# A helical minibinder against GfaB

Target, the glutathione-dependent formaldehyde-activating enzyme GfaB from an alphaproteobacterium: MKIKDLKLPLKGSCHCGVIKFKINTSLRDLRRCNCSICSRKGFVMGSAPIELLTIVSGKKFLSTYKWNTNIAEHYFCKICGINTHHKRRSNPNEYGFNIACIEGFEMSWIENAPYVDNTKMSLVDKNKSKIKK

Starting binder, 81 residues: GVAQLIQKTRRLIRRAKANGASQILIDLLEEQLEMAQELQRKMARASPGEMEDHEQMLEMQEEIVEEQQQQLERHIAQQNQ

Backbone model:
Amino acid sequence: MKIKDLKLPLKGSCHCGVIKFKINTSLRDLRRCNCSICSRKGFVMGSAPIELLTIVSGKKFLSTYKWNTNIAEHYFCKICGINTHHKRRSNPNEYGFNIACIEGFEMSWIENAPYVDNTKMSLVDKNKSKIKK
Amino acid sequence: GVAQLIQKTRRLIRRAKANGASQILIDLLEEQLEMAQELQRKMARASPGEMEDHEQMLEMQEEIVEEQQQQLERHIAQQNQ
Repeated sequence: MKIKDLKLPLKGSCHCGVIKFKINTSLRDLRRCNCSICSRKGFVMGSAPIELLTIVSGKKFLSTYKWNTNIAEHYFCKICGINTHHKRRSNPNEYGFNIACIEGFEMSWIENAPYVDNTKMSLVDKNKSKIKK
Repeated sequence: GVAQLIQKTRRLIRRAKANGASQILIDLLEEQLEMAQELQRKMARASPGEMEDHEQMLEMQEEIVEEQQQQLERHIAQQNQ
């Protein structure tokens, strides 16, 4: 499905279907992050305000990986291992989420996602030239 | 609406237990029952502005429970092979 044709709420799931969630905002901030954990995960992420992403099934099976200062919280399905979302260090009021989990996903969504260089530990996005949709 | 979803989900829980469905499916059905009951309480006290969000959640819960029912039916059909 083309991104412009998506209707809210966005519906997401892990691979095995045990974790289901909804996102009540448009698909935006599509990015590939090159920090150490994101490079190992290898997926394109989008952004959503914390209050607009809701787990609607399978909460008992959602596991959390925390590391370093307990600021990094990455959530995944403990049955199939798919990462669904995480708390953003650069913006504490938002989740990053795995766009491949979104119903209607097409590989074309990934092809145009820019890389974001986080190897230099930039924690604040002050570049207003980046377009947010 | 949500009362019908609650009753359907209770029936599915009883049926899943009676037919030896996986603990994962039983846990998911019990979670959906709790969420539907919470949604019913929210809808009873919702302002008009909140009601659209609750109706959206009801549609999603109905779809989830329908999928869980289909998973149970496949389980039962395999027992009859």

The site comprised several strands and adjoining loops. Binder helix 2 rested Ile24 and Leu28 on a hydrophobic patch formed by target Val18, Phe61 and Ile79, and ran alongside target residues Val56 to Lys60. Helix 3 faced the target's positively charged Lys11, Lys20 and Lys22. All structures and binding effects described here were computed, not measured.

## Step 1: M35R, M60Y and Q68R

In the M35R/M60Y/Q68R variant, predicted recognition of the target was better. Binder Arg35 kept methionine's contact with target Val56 and added hydrogen bonds to the Ile55 and Val56 backbone. Binder Tyr60 extended its predecessor's packing to target Phe21 and Val56 and bonded to the Phe21 backbone. Where binder Gln68 had grazed target Ser57, arginine hydrogen-bonded to it and to the Gly17 and Val18 backbone. No substitution could be credited alone; together they became the current lead.

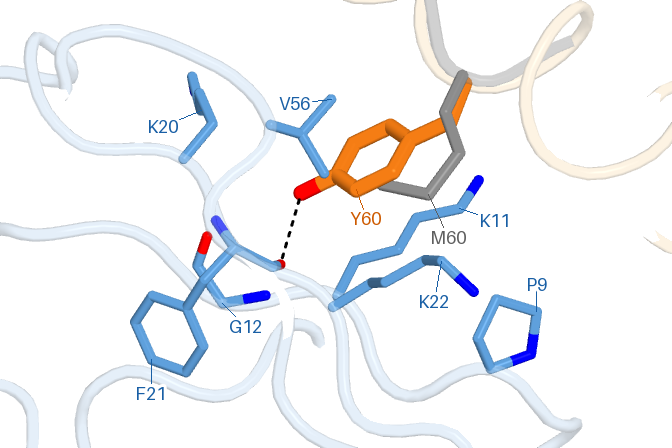
M60Y near target Lys11, Phe21, Lys22 and Val56, with the old side chain gray, the new one orange and target residues blue. These views use one predicted model apiece and draw its polar contacts as dashes; a bond that most other predictions lack is treated as absent in the text.

## Step 2: E31D

Introducing E31D decreased the binder's predicted affinity. Glutamate had hydrogen-bonded to the backbone of target Gly58 and Lys59. Aspartate, equally charged but one methylene shorter, apparently could not reach. Binder Arg35 also lost its target contacts.

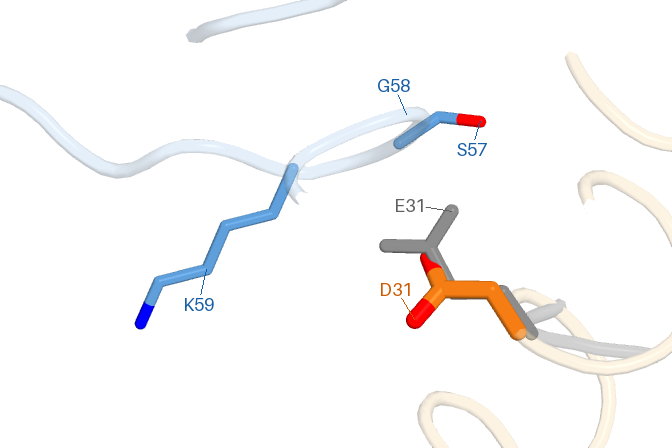
E31D beside target Ser57, Gly58 and Lys59.

## Step 3: E31H, R35I and Y60E

With E31H, R35I and Y60E, the binder was expected to bind far worse. Each replaced side chain had hydrogen-bonded to the target backbone, so losing those bonds was a plausible cause, but the variant could not be placed reliably.

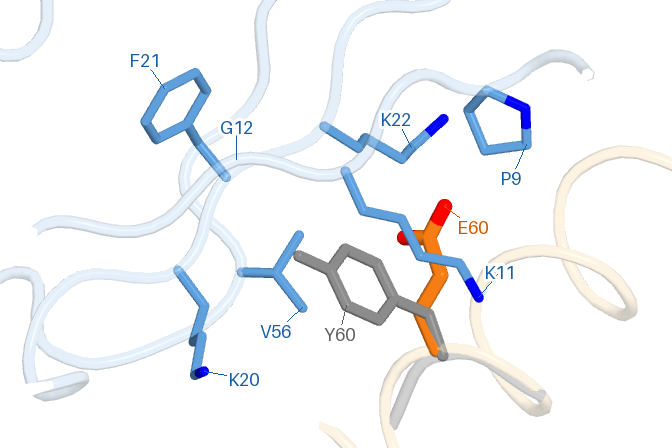
Y60E overlaid on the lead's pose, near target Lys11, Phe21 and Lys22.

## Step 4: M57D

Predicted affinity for the M57D variant went up. Methionine had lain against target Lys22 and Val56, whereas aspartate formed a salt bridge with Lys22. Charge pairing seemed worth more here than nonpolar contact, and this variant became the current lead.

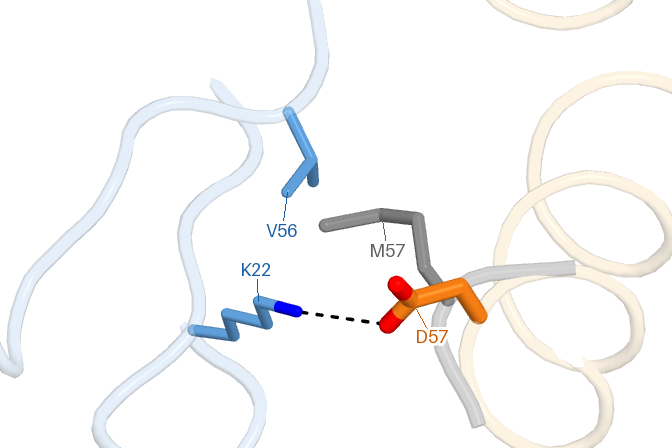
M57D beside target Lys22 and Val56.

## Step 5: I24L, E31D and Y60R

Together, I24L, E31D and Y60R greatly weakened modelled binding. No dependable pose emerged. E31D had already been unfavorable alone; in addition, arginine may have been repelled by the target's lysines, and leucine may have fitted differently against target Phe61 and Ile79.

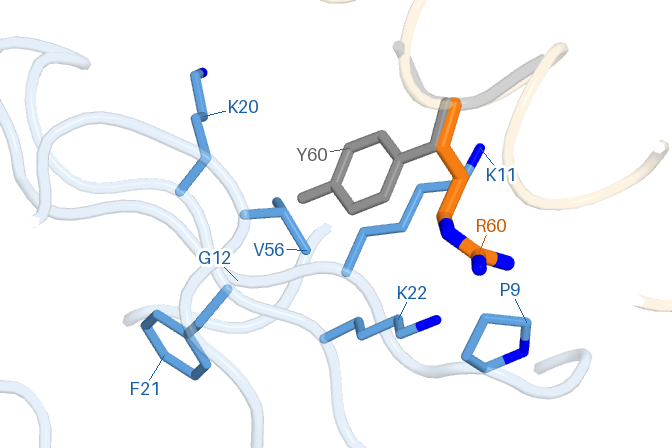
Y60R overlaid on the lead's pose, near target Lys11, Lys20 and Lys22.

## Step 6: R68W

In the R68W variant, computed recognition was poorer. Tryptophan leaned on target Lys20 but gave up arginine's hydrogen bonds to Gly17, Val18 and Ser57, while binder Gln32 lost its bond to the target Val56 backbone. Aromatic bulk apparently could not replace a branched hydrogen-bond donor.

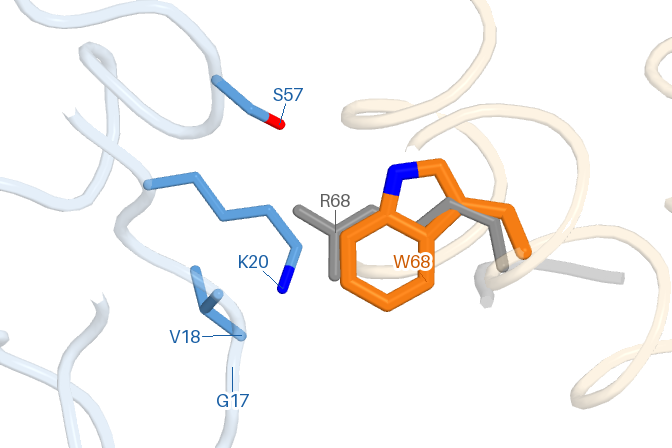
R68W among target Gly17, Val18, Lys20 and Ser57.

## Step 7: L28S

Introducing L28S lowered predicted affinity. Leucine had nestled against target Val18 and Phe61, which the small, polar serine scarcely reached, probably leaving the patch poorly covered. Binder Gln32 also traded its bond to the target Val56 backbone for packing against Ser57.

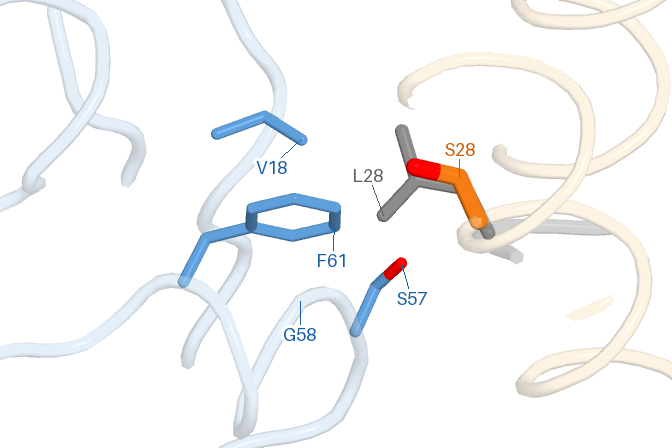
L28S facing target Val18 and Phe61.

## Step 8: D57M, Y60F and R68A

With D57M, Y60F and R68A, the binder was predicted to bind much worse. Methionine exchanged the salt bridge to target Lys22 for packing. Phenylalanine, lacking tyrosine's hydroxyl, lost the bond to target Phe21, and alanine kept none of arginine's bonds. New contacts with target Pro9 evidently did not compensate.

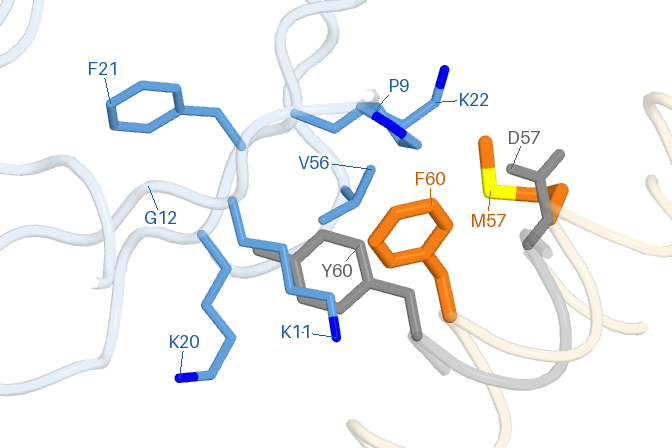
Y60F and D57M near target Pro9, Lys11, Phe21 and Lys22.

## Step 9: R35M, D57M and Y60F

Predicted affinity for the R35M/D57M/Y60F variant fell sharply. All the new side chains still touched the target, but the bonds to its Ile55, Val56 and Phe21 backbone and the Lys22 salt bridge disappeared. Although binder Gln56 and Glu31 gained contacts, including a bond from Glu31 to the target Lys60 backbone, nonpolar packing seemed a poor replacement for the lost polar interactions.

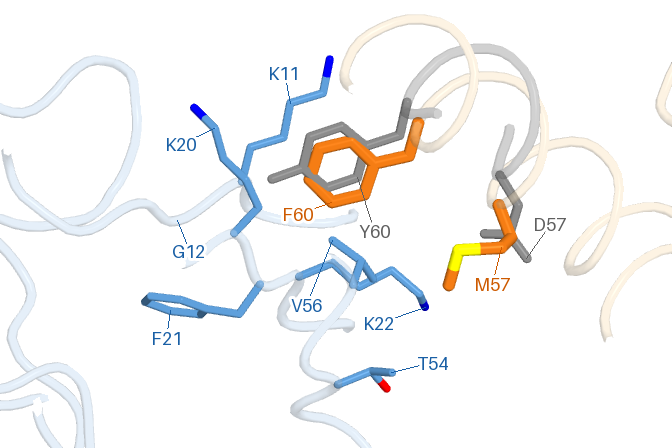
Y60F and D57M near target Phe21, Lys22 and Val56.

## Step 10: Y60K, E67Q and R68H

The computed effect of Y60K, E67Q and R68H was to weaken binding severely. The variant's placement was uncertain. Possible causes included an added positive charge among the target's lysines, loss of the salt bridge to target Lys20, and histidine's shorter reach toward the target backbone.

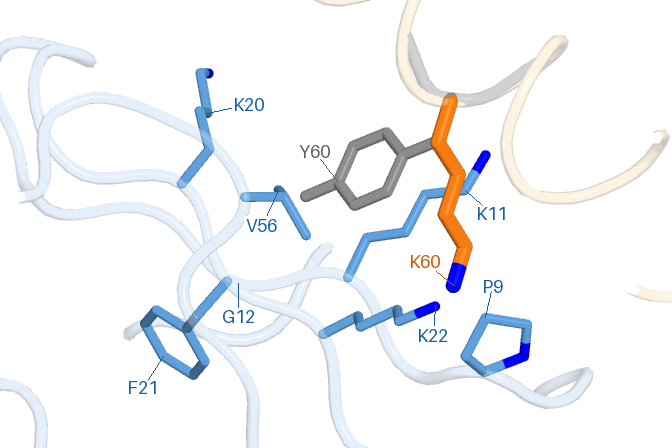
Y60K overlaid on the lead's pose, near target Lys11, Lys20 and Lys22.

## Step 11: L28A

In the L28A variant, modelled recognition was poorer. Like serine, alanine only brushed target Val18 and Phe61. Because alanine is nonpolar, the two results pointed to lost hydrophobic bulk as the shared cause.

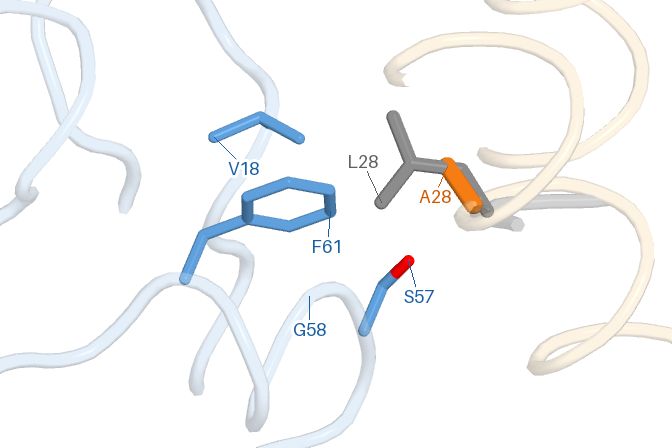
L28A facing target Val18 and Phe61.

## Step 12: R35E, Y60D and R68T

Introducing R35E, Y60D and R68T greatly decreased predicted affinity. No trustworthy pose was obtained. All the replacements shortened side chains that had bonded to the target backbone, and extra negative charge apparently offered no rescue, even at this lysine-rich site.

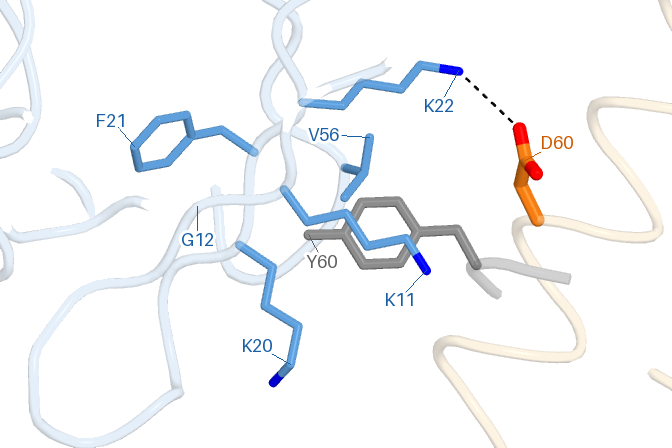
Y60D near target Lys11, Phe21 and Lys22.

## Step 13: E52A

With E52A, the binder was expected to bind about equally well. Neither glutamate nor alanine at this helix 3 position made lasting contact with the target, which probably explained the tolerance. The current lead kept Glu52.

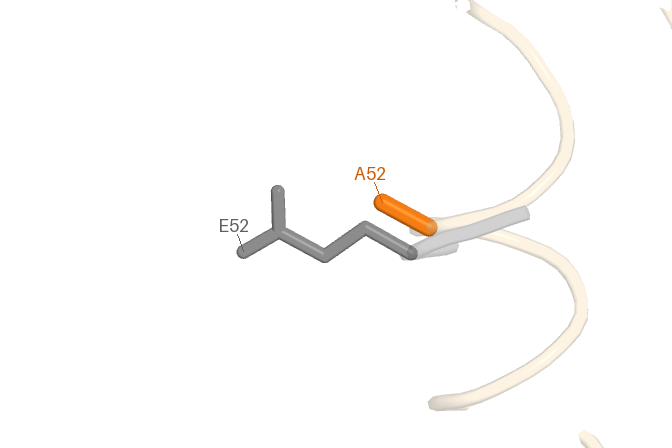
E52A, with no target residue near enough to be drawn.

## Step 14: R35L

Predicted affinity for the R35L variant went down. Leucine could not reproduce arginine's hydrogen bonds to the backbone of target Ile55 and Val56, and hardly met Val56 at all. Binder Asp27 also stopped packing against target Lys60. The position appeared to reward both length and a hydrogen-bonding tip.

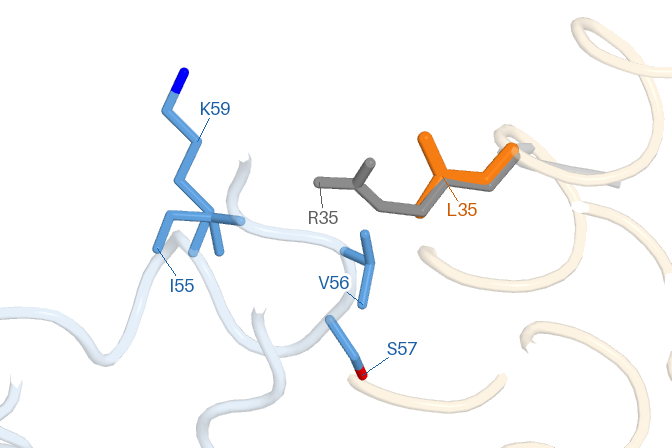
R35L beside target Ile55 and Val56.

## Step 15: E31R, E67R and R68K

Together, E31R, E67R and R68K weakened predicted binding drastically. Contacts could not be assigned with confidence. The charge reversals put arginine where glutamates had engaged the target's Gly58–Lys59 backbone and Lys20, probably disrupting both interactions, while lysine offered fewer donor groups than binder Arg68.

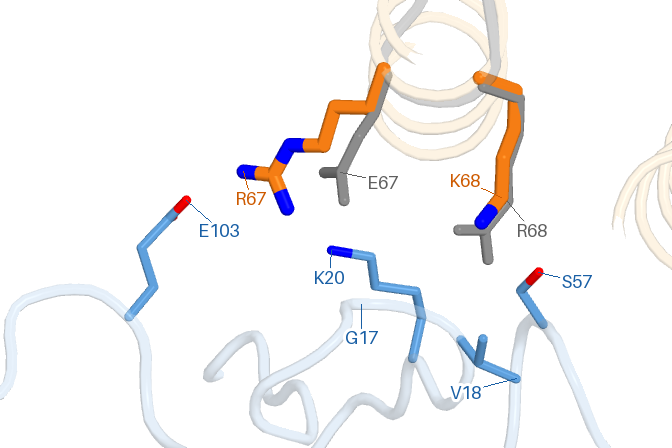
R68K and E67R overlaid on the lead's pose, near target Val18, Lys20, Ser57 and Glu103.

## Step 16: R68A

In the R68A variant, predicted recognition was poorer. Truncation removed the hydrogen bonds to target Gly17, Val18 and Ser57 and left no stable contact. The penalty was smaller than in step 8, suggesting that D57M, Y60F or both had contributed there.

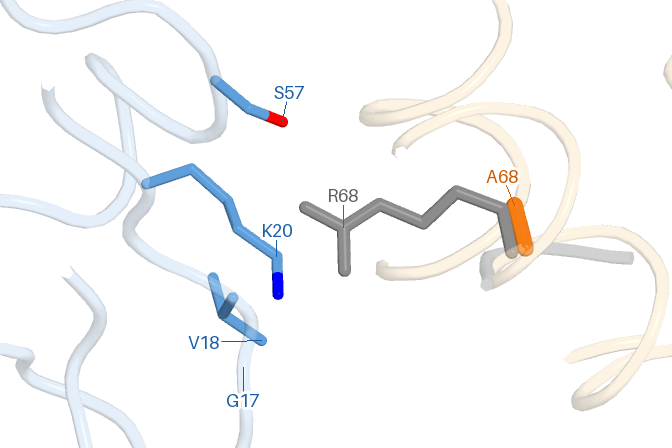
R68A near target Gly17, Val18 and Ser57.

## Step 17: E31R

Introducing E31R sharply decreased computed affinity. This substitution alone left the binder without a reliable pose. Glutamate had presumably accepted hydrogen bonds from the backbone amides of target Gly58 and Lys59, a role that arginine, a bulkier donor, could not fill.

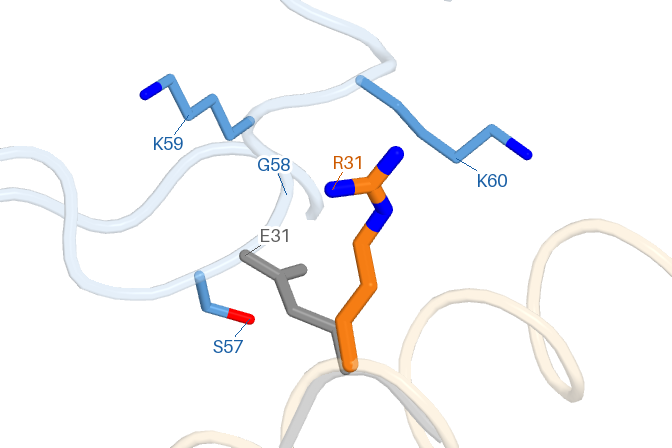
E31R overlaid on the lead's pose, beside target Ser57, Gly58, Lys59 and Lys60.

## What the target wanted

The best design was the step 4 lead, which carried M35R, M57D, M60Y and Q68R. It was predicted to bind far better than the starting binder, through a confidently modelled interface.

Final binder: GVAQLIQKTRRLIRRAKANGASQILIDLLEEQLERAQELQRKMARASPGEMEDHEQDLEYQEEIVEERQQQLERHIAQQNQ

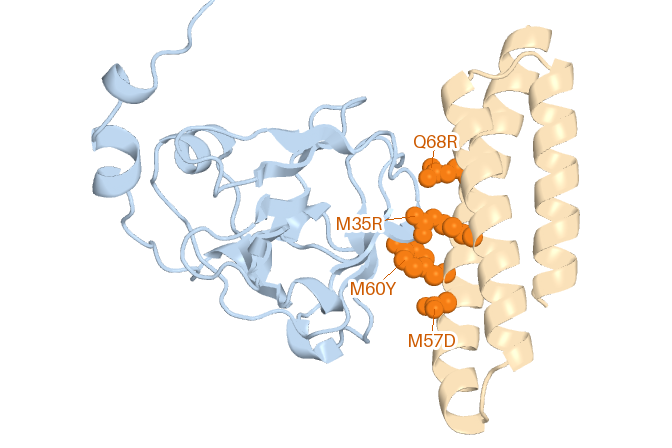
The final complex, with the target pale blue, the binder pale orange and side chains that differ from the start as orange spheres.

The predictions favored long side chains that hydrogen-bonded to the target backbone: binder Glu31 to target Gly58 and Lys59, Arg35 to target Ile55 and Val56, and Arg68 to target Gly17 and Val18. Single substitutions supported each. Binder Tyr60 combined aromatic packing with a bond to target Phe21, though its contribution was never isolated.

They also favored a substantial hydrophobic side chain at binder position 28, covering target Val18 and Phe61, and aspartate at position 57, opposite target Lys22. Binder Asp27, Glu63 and Glu67 paired with other target lysines, and binder Ile24 shared the hydrophobic patch, but none was tested alone.

The predictions disfavored shortening binder Glu31 or reversing its charge, shrinking Leu28, and replacing Arg35 or Arg68 with hydrophobic residues. Packing alone did not appear to make up for polar groups that reached their partners.